Shaping a nanobody against the toxin CcdB

A lone tryptophan, the only one in its chain, sits in a loop of the toxin CcdB from Alphaproteobacteria. This protein is the target, and the binder is a nanobody. The structures and binding effects described here all come from calculation, and none is measured.

Target sequence: MAQFDVYAPANGTALVVDIQSDVLDGLATRAVIPLVPLQAAPKPIIRLNPMMDVNGIAHSLMTDWMSAVPKSVLGQPVTNLAAHRDSIVSAVDMLVTGI

Starting nanobody: QVQLVESGGGLVQPGGSLRLSCAASGSETISLPRGWYRQAPGKQRELVAHITANGITYYADSVKGRFTISRDNAKNTVYLQMNSLKPEDTAVYYCNEFILKYYEDEDPDFDIENSWGQGTQVTVSS

This is the structural model for those sequences.
Amino acid sequence: MAQFDVYAPANGTALVVDIQSDVLDGLATRAVIPLVPLQAAPKPIIRLNPMMDVNGIAHSLMTDWMSAVPKSVLGQPVTNLAAHRDSIVSAVDMLVTGI
Amino acid sequence: QVQLVESGGGLVQPGGSLRLSCAASGSETISLPRGWYRQAPGKQRELVAHITANGITYYADSVKGRFTISRDNAKNTVYLQMNSLKPEDTAVYYCNEFILKYYEDEDPDFDIENSWGQGTQVTVSS
């Protein structure tokens, strides 16, 4: 499991992206942010909810819905969003610092 | 499942105030992050204010300084105090709650439940 891995639930449709640093891989939990298809998402907040493609479908990063889950519930990743690292980190900075 | 009921909307003059309430009920009565969104005719639903379980708040720029979100965890209710109302605040206001559930038993899994209320109309006109 690596930073920016994307997970799908076995019995659901919502995706989450793991934003926890790889240096913290020893912790029992992961910080995750939901990914919602744009057609189902509210109007994006600039910088906080960047758009990114996940397997060909545009999603909004719902940074304001950030949560923590045990590693054991995430299963196998379906893709990785490391290519969007700068947008994701910027959204998290916005959430945490407001600047 | 969680059911959200908004109340407190109505017709008000510019400069007036309203207080919206969003009460949650259902099989789970835990305190969760909750948001107020609004949708004006012909426009996309947009976030107005959000409050975390711990009381951390966020406001859209268009409402900062005029609107205040708060929560009463004992009543499982979130409020939106709207002051200095303007005609551009006219919209249907929706309460939203999301929950990231996870299960650590023999079939580990997670799910996100995203609940919306029916909405309450706010109309600001002279």
């Amino acid at each position: 499991m690596a930073q920016f891995d994307v997970y799908a639930p076995a019995n659901g449709t919502a995706l989450v992206v793991d934003i926890q640093s790889d240096v913290l891989d020893g912790l029992a939990t992961r910080a995750v942010i939901p990914l919602v298809p744009l057609q189902a998402a509210p109007k994006p907040i600039i910088r906080l909810n960047p758009m990114m493609d996940v397997n060909g479908i545009a999603h909004s990063l719902m940074t304001d819905w950030m949560s923590a889950v045990p590693k054991s519930v995430l299963g196998q990743p379906v893709t990785n969003l490391a290519a969007h690292r700068d947008s994701i980190v910027s959204a998290v900075d916005m959430l945490v610092t407001g600047i | 499942q969680v059911q959200l009921v908004e109340s407190g909307g109505g017709l008000v003059q510019p400069g007036g105030s309203l207080r919206l309430s969003c009460a949650a009920s259902g099989s789970e009565t835990i305190s969760l992050p909750r948001g107020w969104y609004r949708q004006a005719p012909g426009k996309q639903r947009e976030l107005v204010a959000h409050i975390t379980a711990n009381g951390i708040t966020y406001y859209a720029d268009s409402v900062k300084g005029r609107f205040t979100i708060s929560r009463d965890n004992a009543k499982n209710t979130v409020y939106l105090q709207m002051n200095s109302l303007k005609p551009e605040d006219t919209a249907v206001y929706y309460c939203n709650e999301f929950i990231l559930k996870y299960y650590e038993d023999e079939d580990p899994d997670f799910d996100i439940e995203n609940s919306w209320g029916q909405g309450t109309q706010v109309t600001v006109s002279s």

Residues are numbered sequentially along each chain, with no antibody numbering scheme. Each mutant is built on and compared with the template, the best design so far. All changes are in the binder.

What does Pro33→Gln + Tyr58→Lys do to the starting design? Predicted binding is improved, and this mutant becomes the template. In CDR1, Pro33 has no stable contact, whereas glutamine packs against the target's Trp65 and hydrogen-bonds to it. In CDR2, position 58 trades packing on the target's Ile45 for a hydrogen bond to the Pro44 backbone. The nanobody shifts, giving up several framework contacts while its Leu32, Thr52 and Phe98 reach the target's Trp65, Asp64 and Pro42, respectively. Neither change can be credited alone.

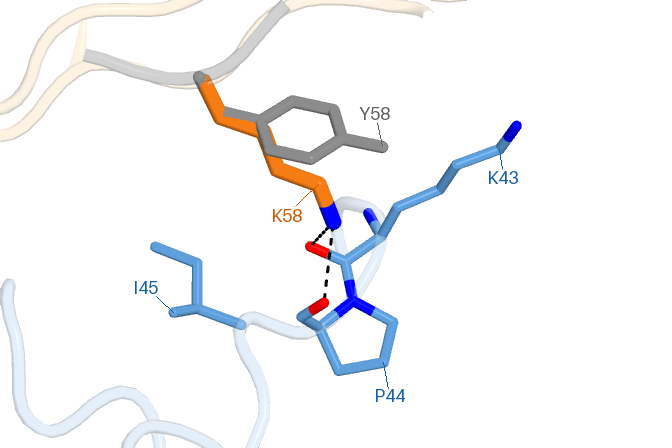
Tyr58→Lys near target Lys43, Pro44 and Ile45, with the old binder laid onto the new pose, the old side chain gray, the new one orange and target residues blue. The close-ups each come from a single predicted structure, whose polar contacts are dashed; a bond that most other predictions lack is treated as absent in the text.

How does Phe98→Tyr fare in CDR3? Predicted binding is essentially unchanged, so the template stays. Either ring packs on the target's Pro42 and Trp65, and the added hydroxyl finds no hydrogen-bond partner there.

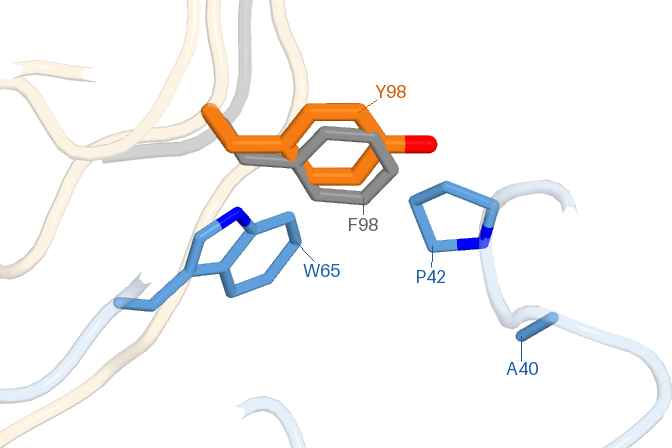
Phe98→Tyr beside target Ala40, Pro42 and Trp65.

What about Tyr102→Glu + Phe110→Ala, both in CDR3? This mutant is far less likely to bind, by the model, and is dropped with no reliable pose. In the template, Tyr102 lies on the target's Val69, Pro70 and Val73, while Phe110 covers Tyr7, Ala8, Pro9, Val16, Val73 and Leu74. A charge and a methyl group are probably poor substitutes on this nonpolar surface, though their effects cannot be separated.

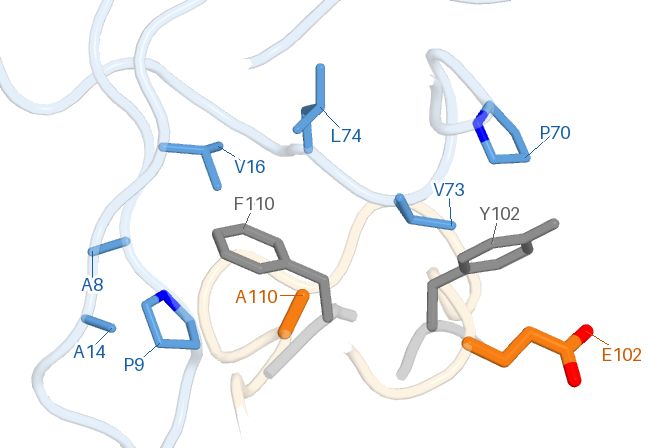
Tyr102→Glu + Phe110→Ala laid onto the template's pose, near target Pro9, Val16, Pro70, Val73 and Leu74.

What comes of Ala53→Lys + Asn54→Val + Asp109→Gly? The modelled interface improves, giving a new template. Where Ala53 in CDR2 has no lasting contact, lysine rests on the target's Trp65 and hydrogen-bonds to Ser67 and the Met66 backbone, a good use of a long chain with a polar tip. Val54 packs on the target's Asp64 and Leu95, which asparagine only grazes. In CDR3, Gly109 gives up the aspartate's bond to the target's Ala10 backbone, but the binder's Phe110 now bonds there, and its Asp111 to the backbone of both Ala10 and Asn11. The gain belongs to the three changes together.

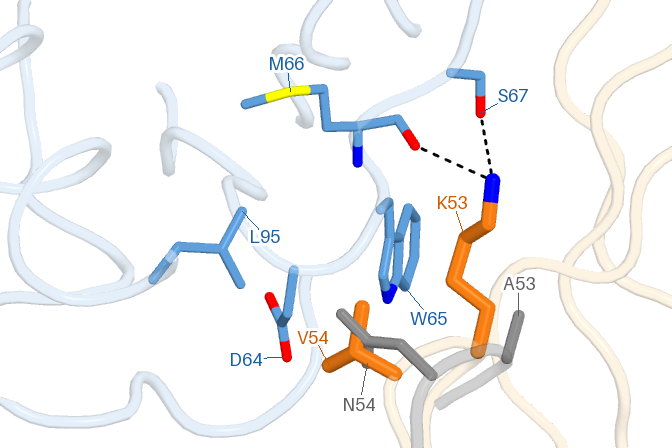
Ala53→Lys + Asn54→Val with target Asp64, Trp65, Met66, Ser67 and Leu95.

How does the CDR3 loop respond to Gly109→Pro? The change is predicted to be very harmful and is discarded. The glycine only brushes the target's Val73, so lost contact hardly explains why no dependable pose emerges. Proline may restrict the backbone in a way that misplaces the binder's neighboring Phe110 and Asp111.

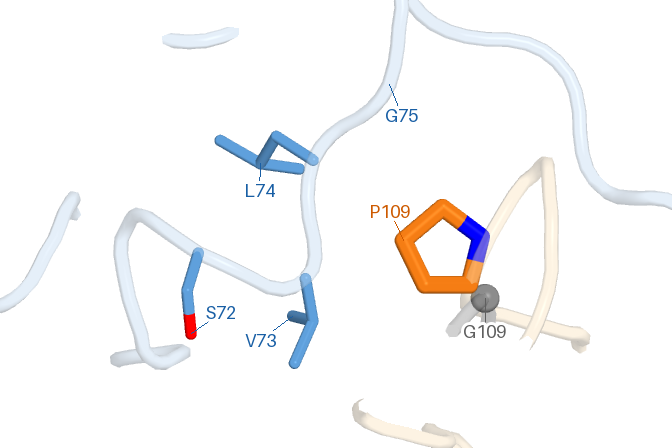
Gly109→Pro near target Ser72, Val73 and Leu74.

What happens with Phe110→Trp? It is predicted to be harmless, but offers no clear gain and is not kept. Tryptophan preserves the phenylalanine's contacts, adds packing on the target's Leu15 and Val73, and hydrogen-bonds to the Ala8 backbone. The patch seems to accept either ring, and extra contacts need not mean a better design.

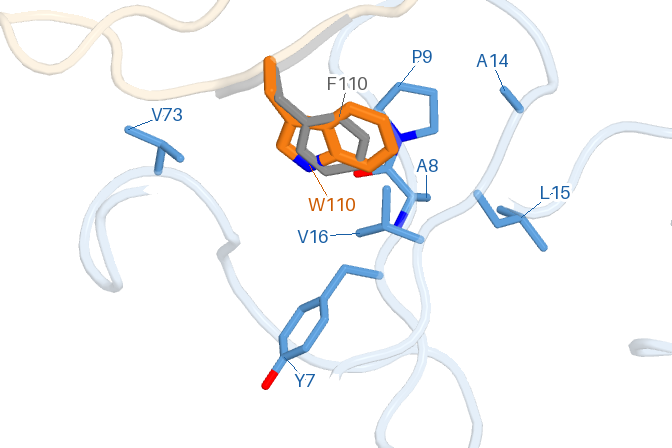
Phe110→Trp among target Tyr7, Ala8, Pro9, Leu15, Val16 and Val73.

And Gly109→Asn? Predicted binding is about the same, and the template keeps glycine. Asparagine packs on the target's Ala10 in place of the faint touch on Val73. The binder's Phe110 gains Val73, while its Phe98 loses Pro42. Position 109 evidently has room for a side chain, which supports a backbone explanation for the proline result.

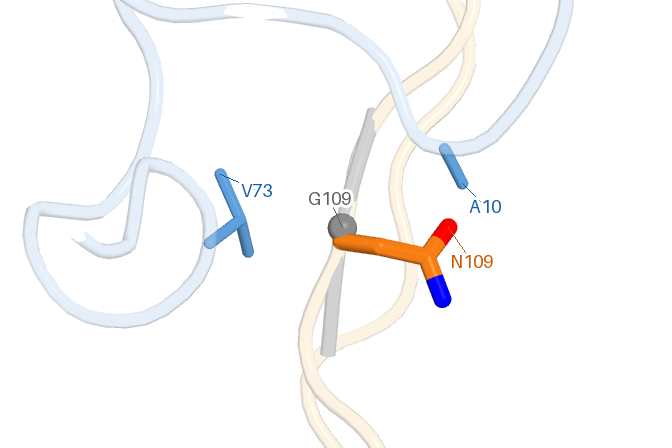
Gly109→Asn with target Ala10 and Val73.

What is the effect of Tyr102→Leu? It is favored by the calculation and joins the template. Of the tyrosine's target partners, Val69, Pro70 and Val73, leucine keeps only Val69. Elsewhere, the binder's Tyr103 and Asp111 settle against the target's Ala10 and its Lys58 regains the Pro44 backbone bond, while Val54 and Glu104 lose packing. A smaller nonpolar side chain may let CDR3 seat better, but the contacts leave the reason uncertain.

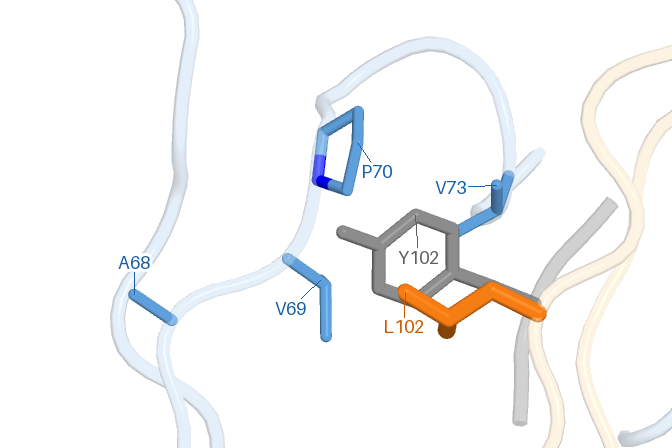
Tyr102→Leu beside target Val69, Pro70 and Val73.

Where does Leu100→Tyr lead? Predicted binding is reduced, so leucine stays. This CDR3 leucine only skims the target's Ser67 and Val69, whereas tyrosine packs on Val16, Pro34 and Ser67. The binder's Leu102, however, loses Val69, suggesting that the larger ring gains its contacts by displacing a neighbor.

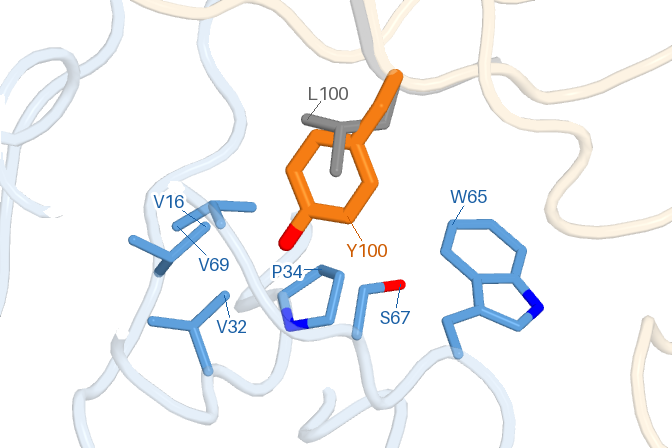
Leu100→Tyr among target Val16, Pro34, Ser67 and Val69.

What follows from Leu100→Gly + Glu104→Asp + Gly109→His? The mutant is strongly disfavored by the calculation, yields no trustworthy pose and is set aside. All three template residues touch the target only lightly, around Ser67, Val69, Pro70 and Val73, so direct contacts do not account for this. A disturbed CDR3 shape is possible, with no single change to blame.

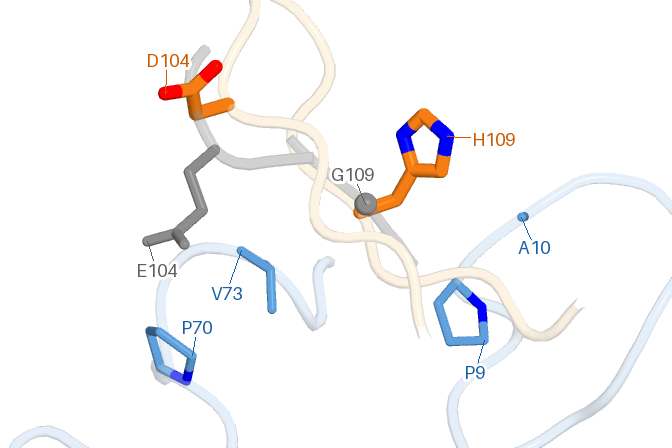
Glu104→Asp + Gly109→His near target Pro9, Ala10, Pro70 and Val73.

How does Leu32→Asn + Lys53→Leu compare? The modelled interface deteriorates sharply, and the template stands. Both positions leave the target's Trp65: Asn32 just grazes Ser67, and Leu53, which has no polar tip to bond with Met66 or Ser67, makes no stable contact. The nanobody shifts, regaining some early framework contacts but losing the bond from its Gln33 to Trp65. Undoing this cluster around the tryptophan is the likely cost.

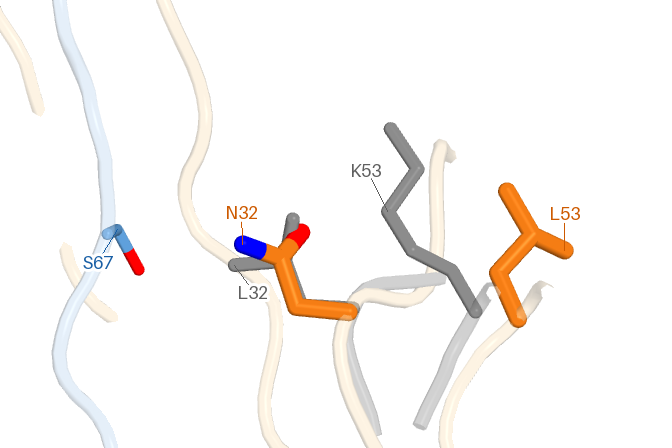
Leu32→Asn + Lys53→Leu near target Ser67, with the old binder laid onto the new pose.

What does Phe98→Tyr do on the present template? Predicted binding is again unchanged, and phenylalanine stays. Both rings still pack on the target's Pro42 and Trp65.

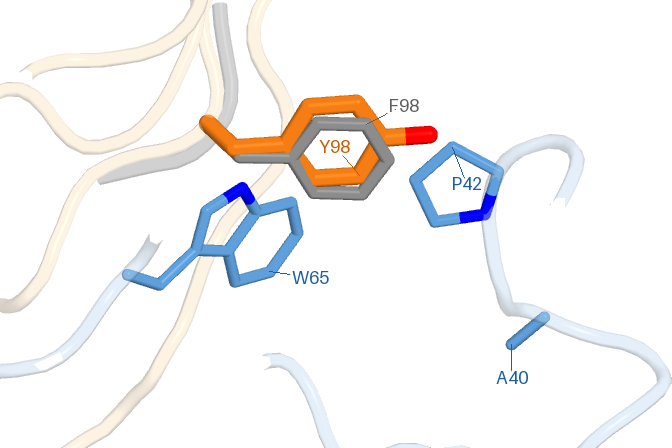
Phe98→Tyr on this template, with target Ala40, Pro42 and Trp65.

And Phe98→Arg at the same position? This mutant is less likely to bind, by the model, and is not kept. Arginine holds on to the target's Trp65 but lets go of Pro42, which the binder's His50 picks up, and the binder's Tyr103 and Asp111 each lose some contact. Since phenylalanine and tyrosine do equally well, an aromatic ring appears to suit this spot better than a flexible, charged chain.

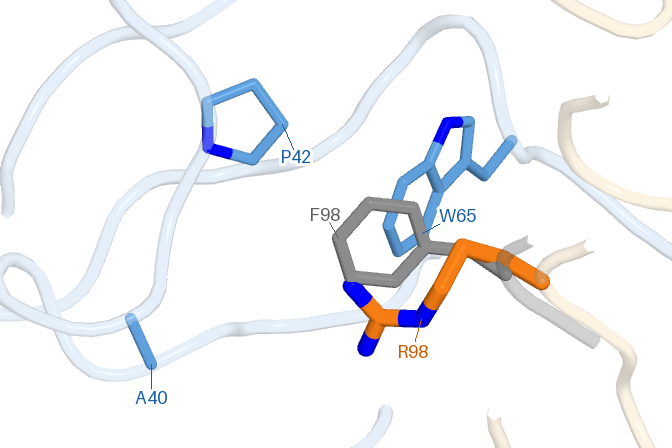
Phe98→Arg beside target Ala40, Pro42 and Trp65.

What results from Lys53→Leu + Ile56→Met in CDR2? The pair is predicted to be harmful and is dropped. Methionine packs on the target's Leu48, which isoleucine only brushes, but Leu53 again loses the lysine's hold on Trp65, Met66 and Ser67. That loss is the likelier cause, although Lys53→Leu is never tested alone.

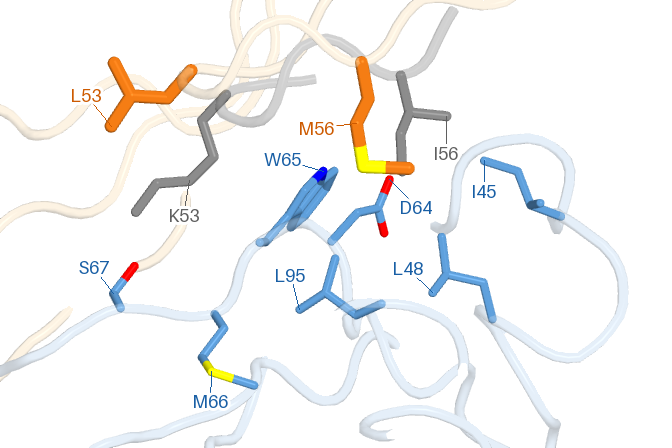
Lys53→Leu + Ile56→Met with target Leu48, Trp65, Met66 and Ser67.

What about Phe98→Gly + Asp111→Gly? Predicted binding is greatly reduced, with no credible pose, so the template remains. The mutant removes both the ring on the target's Pro42 and Trp65 and the aspartate that hydrogen-bonds to the backbone of Ala10, Asn11 and Gly12 and to the Asn11 side chain. Either loss could matter, as could the looseness glycine brings to a loop.

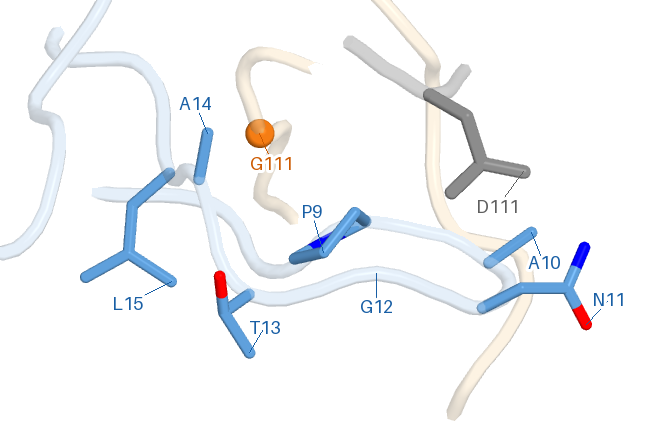
Asp111→Gly laid onto the template's pose, near target Ala10, Asn11 and Gly12.

How does Thr52→Ser fare in CDR2? The mutant is more likely to bind, by the model, and becomes the template. Threonine only packs on the target's Asp64, while serine also hydrogen-bonds to it, perhaps because the hydroxyl turns more freely without the methyl group. The binder's Leu47 and His50 also gain contact with the target's Lys43, and its Ile56 with Leu48.

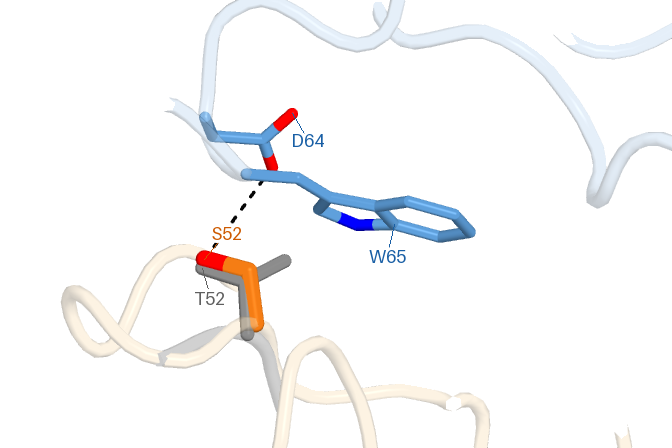
Thr52→Ser beside target Asp64 and Trp65.

This last template is the best design overall, with a confidently modelled interface and predicted binding far better than at the start. It carries Pro33→Gln + Thr52→Ser + Ala53→Lys + Asn54→Val + Tyr58→Lys + Tyr102→Leu + Asp109→Gly.

Final nanobody: QVQLVESGGGLVQPGGSLRLSCAASGSETISLQRGWYRQAPGKQRELVAHISKVGITKYADSVKGRFTISRDNAKNTVYLQMNSLKPEDTAVYYCNEFILKLYEDEDPGFDIENSWGQGTQVTVSS

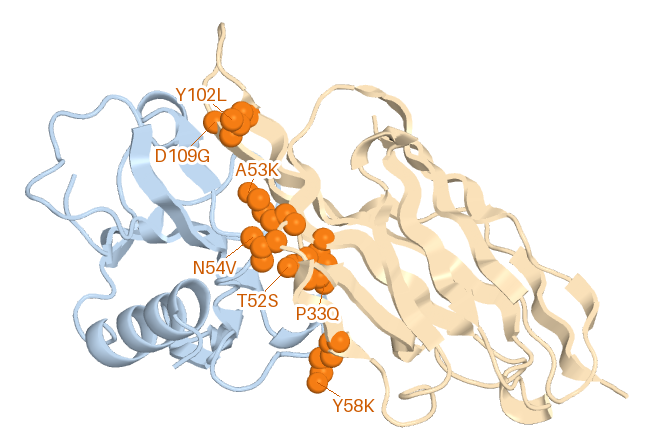
The whole final complex, with the target pale blue, the binder pale orange and the side chains that differ from the start as orange spheres.

What, then, does this target want from a binder? The predictions favor surrounding its Trp65 with the binder's Leu32, Gln33, Lys53 and a phenylalanine or tyrosine at 98. They also favor polar partners nearby: Ser52 for the target's Asp64, and the tip of Lys53 for Ser67 and the Met66 backbone. On the nonpolar patch around the target's Tyr7, Val16 and Leu74, they favor a large ring at binder position 110, with Asp111 bonding to the Ala10 to Gly12 loop. Leucine is preferred to tyrosine at binder positions 100 and 102, and glycine or asparagine serves at 109.

The calculations disfavor proline at 109 and arginine at 98. They also argue against replacing Lys53 with leucine or stripping the side chains from 98, 110 and 111, though that evidence comes only from combined changes.